The target is a putative tRNA (cytidine(34)-2'-O)-methyltransferase, and the sequence used may represent a single domain of it. The binder is a 77-residue minibinder.

Target sequence: MDSRTRRRPHSFVEPVDIDASRGDEGPRVNIVLVEPEIPQNTGTIVRLAAATRCPLHLVEPLGFELSERAIRRAGLDYWQHASVTTYPSYKALRDAHPDGRFWFTSKKAKRLYTSVTYRPDDFLVFGRETTGLPEEMIAADPERCIGIPMFGPVRSLNLANAVSVVVYEALRQLRGF

Starting binder sequence: PLEQRKALVRAYNRLWSLVYRLDFISDEDYAEYERIRAAFYDLFNNEGFTEAEFQEVLGQLQDLADKLAGHLAEERQ

Predicted complex (target, then binder):
């Protein structure tokens, strides 16, 4: 088997050098999951957090246990490669980050996630898989609510997909790609 | 719809918890778990589903969870 030595049919040179960006401390955003309910979705997002170097913040209660055994059995292998912090409440998160800028995802948002000019260390906030974010949280700052447009007949995007979409738009802006 | 989705999540999380608490799970049972997980995600993400579809997936979740709960009880003895 010599697939490792097989040359690509053509070389693809991009203005962004992906290999040179590895290990840098460039701009990033914070990912916040408020009361996530389905462990595999959180596991996928932990992988995303590890890959992007974006800190992940989990606001309790979680719908699942976060023991070392549960992590291993759920296939959350990327936990050790990600910066993950848990908080007993959303208030505790806000108290820990009093200067943070927070963007709240909602299906009812009037503002598109692409219309935001993201800043380094912005907090991107996502709610429960069943109900989304609590209404009182959104009502406290309605101008900070953002949405992903839906063009098909599905109820909503999977939580991990929604997180990936918004995070990579923010990173696109911040890193210039 | 919302209450049924909440019931599906509760049943799925019970099954998931049993899977992680067992010291031993057969390849056959794990494969069945993976099939049922896929069915749960398909139904949970569906814009709408029928009562029959709901009861079928809920039953699958509950049946495997009950089986694995029995196995866990045996391990704890």
């Amino acid at each position: 088997m010599d697939s490792r030595t097989r040359r690509r049919p053509h070389s693809f040179v991009e203005p962004v050098d992906i290999d040179a960006s590895r290990g840098d401390e460039g701009p990033r955003v914070n990912i916040v999951l408020v009361e996530p309910e389905i462990p595999q979705n959180t596991g996928t997002i932990v992988r995303l957090a590890a890959a992007t170097r974006c800190p992940l913040h989990l606001v309790e209660p979680l719908g699942f246990e976060l023991s070392e055994r549960a992590i291993r059995r759920a296939g959350l292998d990327y936990w050790q490669h990600a910066s993950v912090t848990t908080y007993p409440s959303y208030k505790a998160l806000r108290d820990a980050h009093p200067d943070g800028r927070f963007w709240f995802t909602s299906k009812k948002a009037k503002r598109l996630y692409t219309s935001v000019t993201y800043r380094p260390d912005d907090f991107l906030v996502f709610g429960r898989e069943t109900t989304g974010l609590p209404e009182e949280m959104i009502a406290a700052d309605p101008e900070r609510c953002i949405g992903i447009p839906m063009f098909g007949p599905v109820r909503s995007l999977n939580l991990a997909n929604a997180v990936s979409v918004v995070v990579y738009e923010a990173l696109r802006q911040l890193r210039g790609f | 719809p919302l209450e049924q989705r909440k019931a599906l999540v509760r049943a799925y999380n019970r099954l998931w918890s049993l899977v992680y608490r067992l010291d031993f799970i057969s390849d056959e049972d794990y494969a069945e778990y993976e099939r049922i997980r896929a069915a749960f995600y398909d139904l949970f993400n569906n814009e709408g589903f029928t009562e029959a579809e709901f009861q079928e997936v809920l039953g699958q979740l509950q049946d495997l969870a009950d089986k694995l709960a029995g196995h866990l009880a045996e391990e704890r003895q």

The target's site comprises the stretch from E37 to N41, an arginine-bearing segment between G63 and A74, and loops at E129 to T131 and P153 to N158. In the starting design, binder V9, F40, Y41 and F44 gather around target I38, while binder Y12 and Y33 hydrogen-bond to target Q40. All structures and outcomes described here are computed rather than measured. Each design is made from, and compared with, the current lead, initially the starting binder.

## Design 1: F44V

When F44V is introduced, the complex with the target is predicted to be weaker. Binder F44, in helix 2, rests against target I38, E129 and T130, whereas the variant cannot be placed reliably. Valine is probably too short to span these two loops, and F44 is retained.

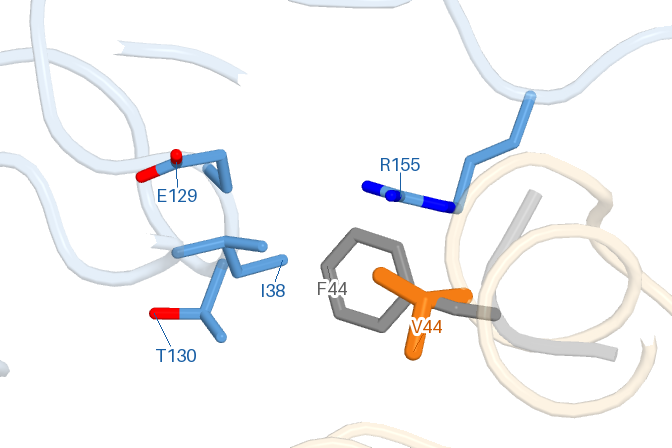
F44V is overlaid on the earlier pose, with the old side chain gray, the new one orange, and target I38, E129, T130 and R155 blue. Only one of the repeated predictions is pictured each time, with dashes for its possible hydrogen bonds; the text follows the consensus of the predictions, so the two can differ.

## Design 2: F40Y

Once F40Y is introduced, the modelled interaction weakens. Binder F40, in helix 2, lies against target I38, and the tyrosine variant has no dependable binding geometry. The added hydroxyl may be hard to accommodate at a nonpolar contact. The current lead is unchanged.

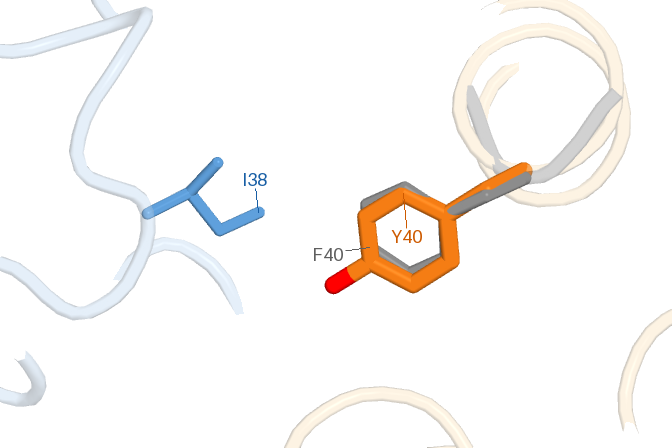
F40Y is overlaid on the earlier pose beside target I38.

## Design 3: Y41D

Predicted binding after Y41D is stronger. The helix 2 tyrosine leans on target I38, whereas aspartate gives up this contact and only grazes target N158. A small polar side chain may suit this position better than a ring, particularly as other binder residues already cover I38. This design becomes the current lead.

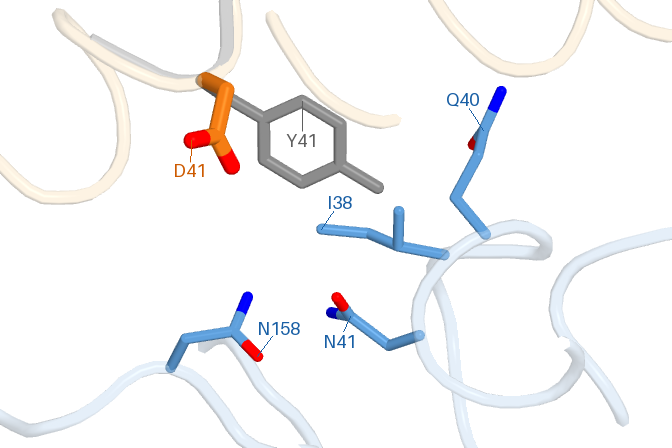
Y41D is shown with target I38, Q40, N41 and N158.

## Design 4: F40W

Upon F40W, the complex is predicted to form less readily. Both rings contact target I38, so the contacts alone do not explain the loss. Together with F40Y, the result suggests a space suited to phenylalanine but not to larger, more polar rings. F40 is kept.

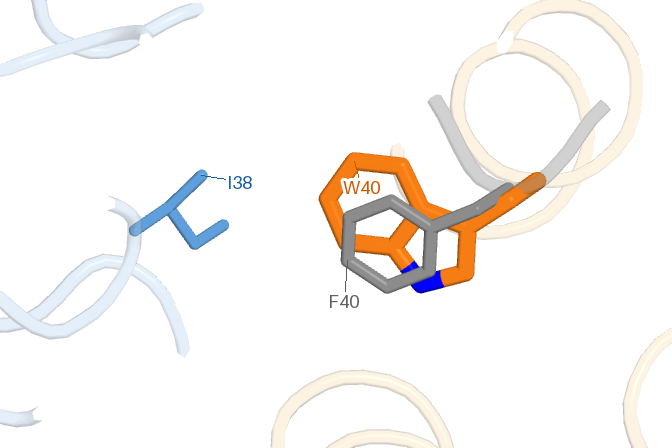
F40W is shown with target I38.

## Design 5: L2T

When L2T is introduced, the modelled complex is about as tight as before. Binder L2, at the start of helix 1, sits against target T130 and T131, while threonine only brushes T131. This packing appears to contribute little, and the mutation is not carried forward.

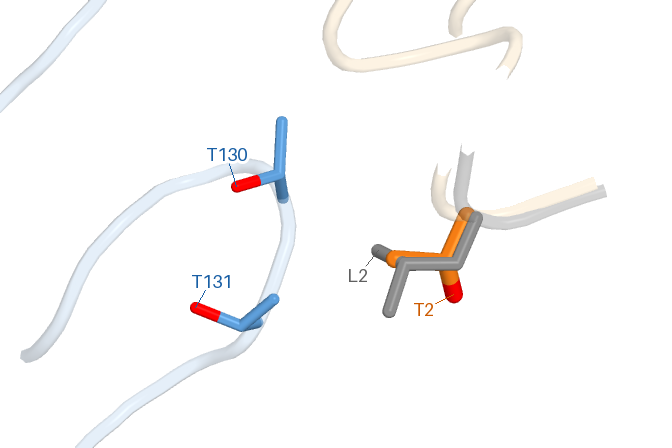
L2T is shown with target T130 and T131.

## Design 6: V9Y

Once V9Y is introduced, the predicted interaction weakens sharply. Binder V9, in helix 1, meets target I38, and no reliable arrangement emerges with tyrosine. The much larger side chain probably holds the helix away from the target. Valine is retained.

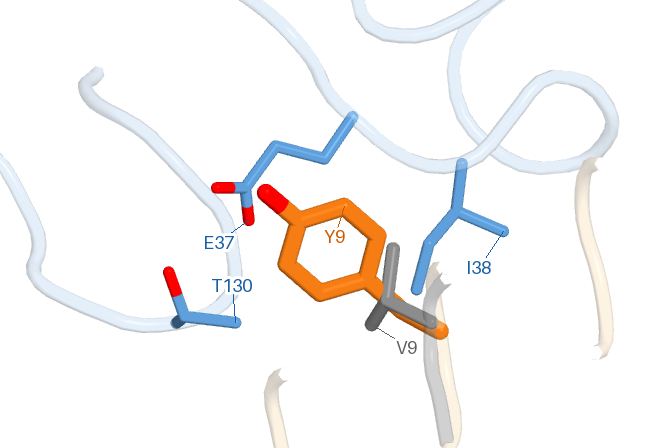
V9Y is overlaid on the earlier pose with target E37, I38 and T130.

## Design 7: E32A

Computed binding after E32A is about the same. Neither side chain at this helix 2 position makes lasting contact with the target. Elsewhere, binder D23 gains a salt bridge to target R73, without evident net benefit. The current lead stands.

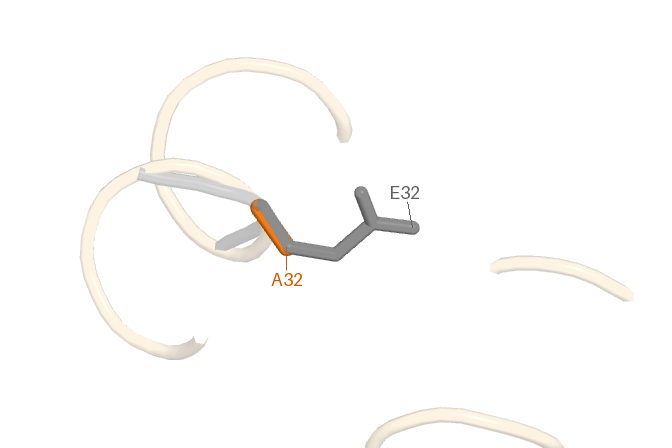
E32A is shown with the old binder overlaid on the new pose and no target residue close enough to draw.

## Design 8: N46A

Upon N46A, the complex is expected to form about as readily. This binder loop position only skims target R155 with either side chain. Binder D41 gains a hydrogen bond to target N158, binder N45 a backbone hydrogen bond to target R155, and binder E47 a contact with target P153. These additions bring no clear advantage, and N46 is kept.

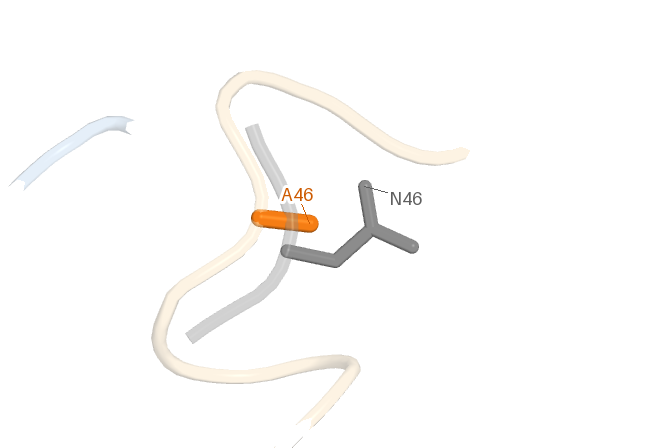
N46A is shown with no target residue close enough to draw.

## Design 9: D41F

When D41F is introduced, the predicted complex is weaker. Phenylalanine replaces a marginal contact with target N158 by packing against target I38 and Q40. Meanwhile, target R155 loses its hydrogen bond to the backbone of binder F44 and its like-charge contact with binder R5. As with the original tyrosine, a ring here may hinder seating against the R155 loop. D41 is retained.

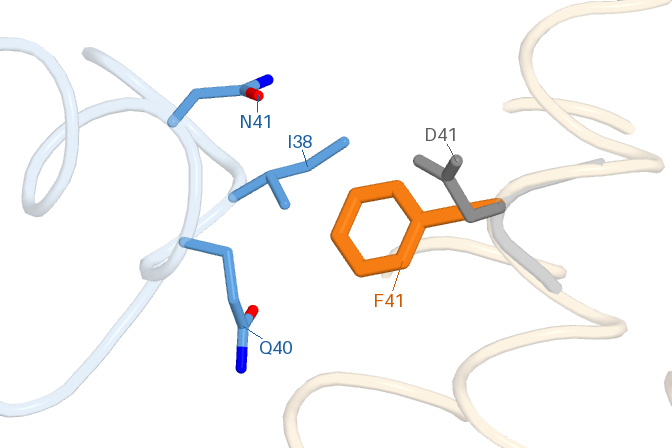
D41F is shown with target I38, Q40 and N41, with the old binder overlaid on the new pose.

## Design 10: F40Y

Once F40Y is introduced, this time alongside D41, the modelled interaction weakens greatly. Phenylalanine contacts target I38, whereas the tyrosine variant again cannot be positioned with confidence. The hydroxyl seems poorly tolerated in either background, so F40 stays.

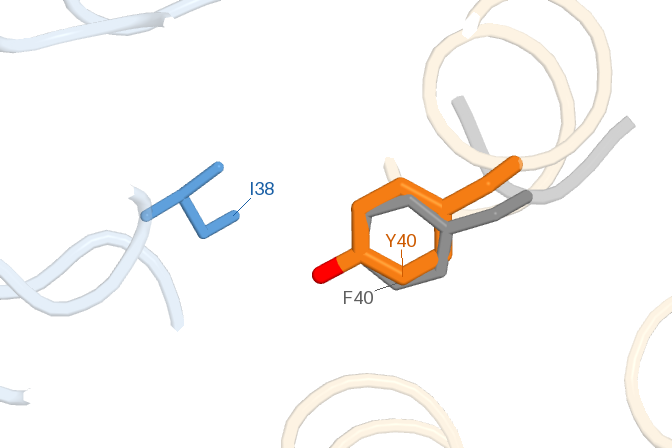
F40Y is shown with target I38.

## Design 11: N45S

Predicted binding after N45S is essentially unchanged. Binder N45, in helix 2, lightly touches target R155 and N158, and serine makes similarly faint contact with target V154. Exchanging such marginal contacts appears to matter little, and the mutation is set aside.

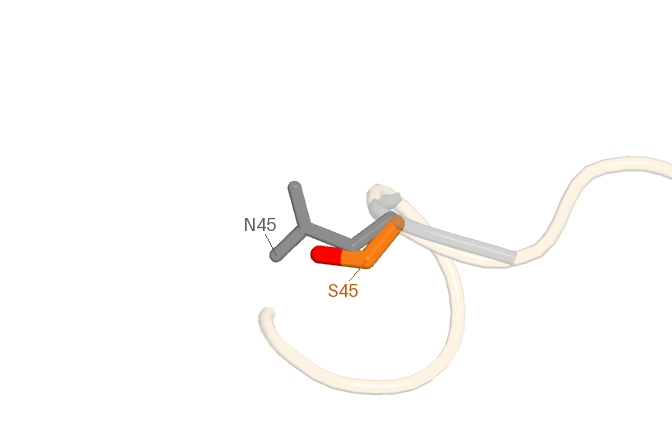
N45S is shown with the old binder overlaid on the new pose and no target residue close enough to draw.

## Design 12: Y20W

Upon Y20W, the complex is predicted to form about as readily. In the current lead, Y20 of helix 1 lies against target A70 and R73. Tryptophan also reaches target E65 and R69, with backbone hydrogen bonds to R69 and R73, but binder W16 loses contact with target A70. The gains and loss may offset each other, and Y20 is kept.

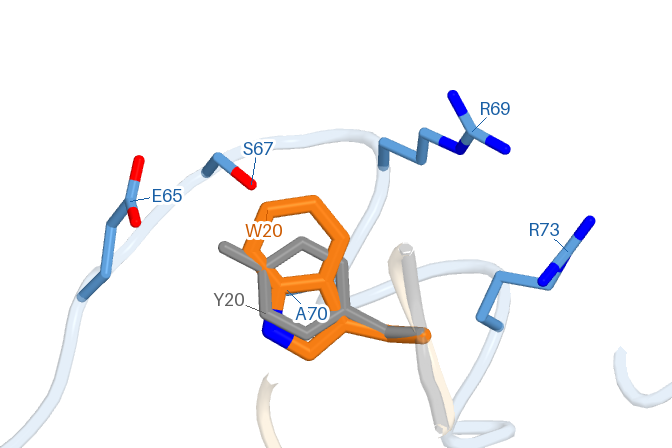
Y20W is shown with target E65, S67, R69, A70 and R73, with the old binder overlaid on the new pose.

## Design 13: E47G

When E47G is introduced, the computed strength of the complex is little different. Binder E47, in a loop, rests on target R155, while glycine only grazes target P153, V154 and R155. The glutamate seems dispensable despite its complementary charge. The current lead is unchanged.

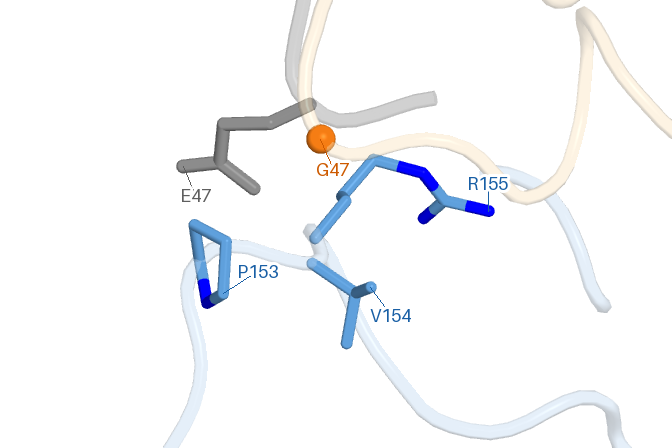
E47G is shown with target P153, V154 and R155.

## Design 14: Y12N

Once Y12N is introduced, the predicted interaction strengthens greatly. Binder Y12, in helix 1, presses on target P39 and Q40 and hydrogen-bonds to Q40; asparagine keeps a hydrogen bond to Q40 without the bulk. Binder W16 gains contact with target Q40 and loses target A74, while binder D41 and N45 gain hydrogen bonds to target N158 and S156, respectively. Removing the ring may let both helices settle more favorably. This design becomes the current lead.

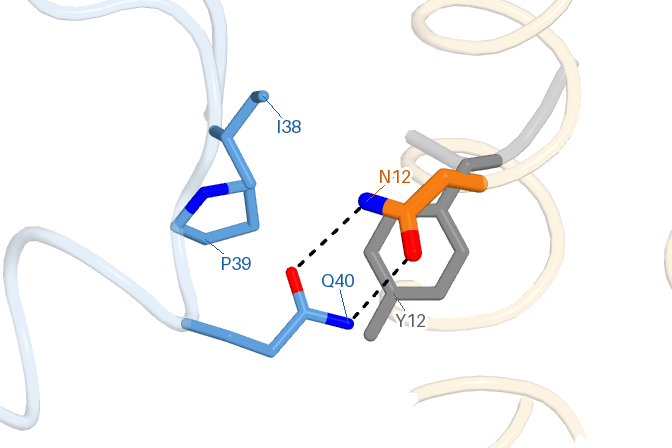
Y12N is shown with target I38, P39 and Q40.

## Design 15: N12L

Modelled binding after N12L is much weaker. Leucine is close to asparagine in size, but its side chain cannot hydrogen-bond to target Q40 and makes only glancing contact with target I38 and Q40. Taken with Y12N, this suggests that the position needs both compactness and polarity. N12 is retained.

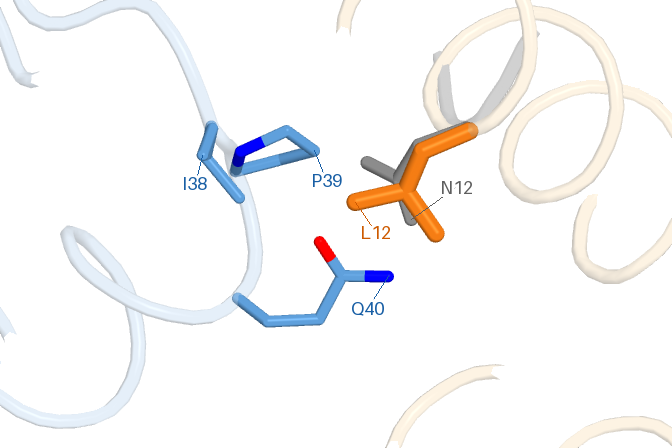
N12L is shown with target I38, P39 and Q40.

## Design 16: D23N

Upon D23N, the complex is expected to form about as readily. Binder D23, in the loop between the helices, makes a salt bridge to target R69 and a backbone hydrogen bond to target R73. Asparagine scarcely reaches either, while binder W16 regains target A74. The salt bridge may be worth little, as is common at protein surfaces, or its loss may be compensated. D23 is kept.

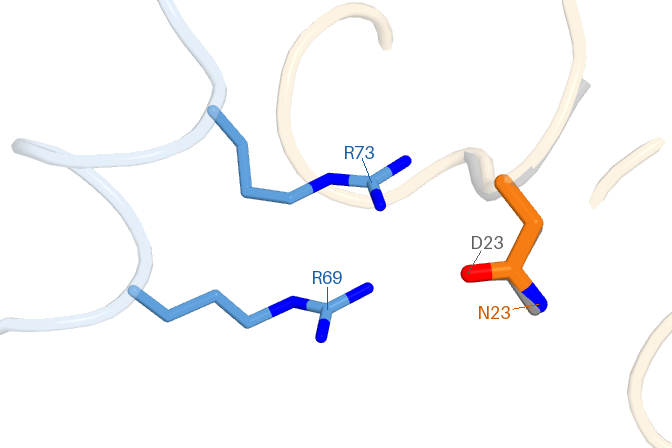
D23N is shown with target R69 and R73, with the old binder overlaid on the new pose.

## Design 17: R37V

When R37V is introduced, the complex is predicted to be tighter. Both side chains at this helix 2 position lie against target Q40, so the contacts do not account for the gain. Valine may provide the packing without confining a long, charged side chain at the interface. The mutation is carried forward.

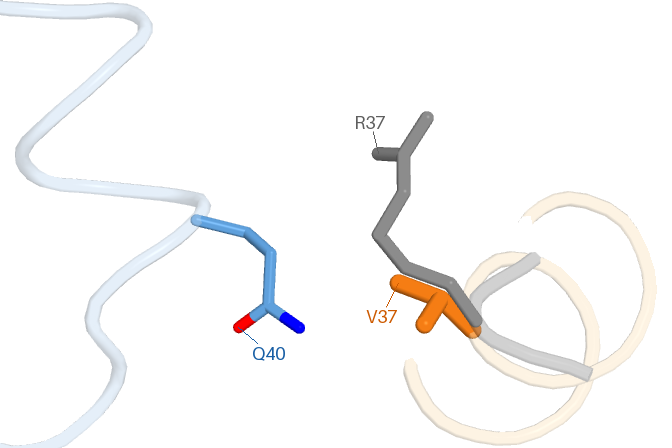
R37V is shown with target Q40.

## Overall lead

Design 17, which combines Y12N, R37V and Y41D, is the best of the series. Its interface is modelled with confidence, and its predicted binding is far stronger than that of the starting binder.

Final binder sequence: PLEQRKALVRANNRLWSLVYRLDFISDEDYAEYERIVAAFDDLFNNEGFTEAEFQEVLGQLQDLADKLAGHLAEERQ

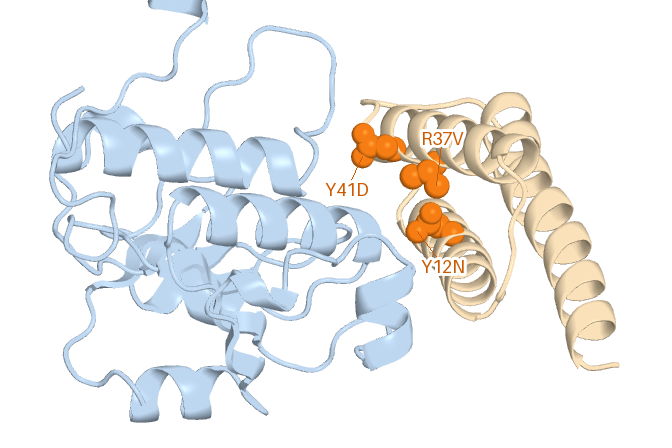
The final complex is shown with the target pale blue, the binder pale orange, and the side chains introduced by Y12N, R37V and Y41D as orange spheres.

## What the target favors

The predictions favor a closely fitted hydrophobic group around target I38, formed by valine at binder position 9 and phenylalanines at 40 and 44. Around target Q40, they favor a compact hydrogen-bonding residue at binder position 12 and valine over arginine at 37. At binder position 41, aspartate, which hydrogen-bonds to target N158 in the final model, is preferred to either aromatic residue tried. Binder N13, W16 and Y33 also make interface contacts, but their importance is untested.

The changes predicted to be harmful are a bulky ring at binder position 9, 12 or 41, tyrosine or tryptophan at 40, shortening to valine at 44, and nonpolar leucine at 12. Binder positions 2, 20, 23, 32, 45, 46 and 47 each tolerate the one mutation tried. Overall, the models favor preserving the nonpolar fit around target I38 and using compact side chains beside it, polar at binder positions 12 and 41 and nonpolar at 37.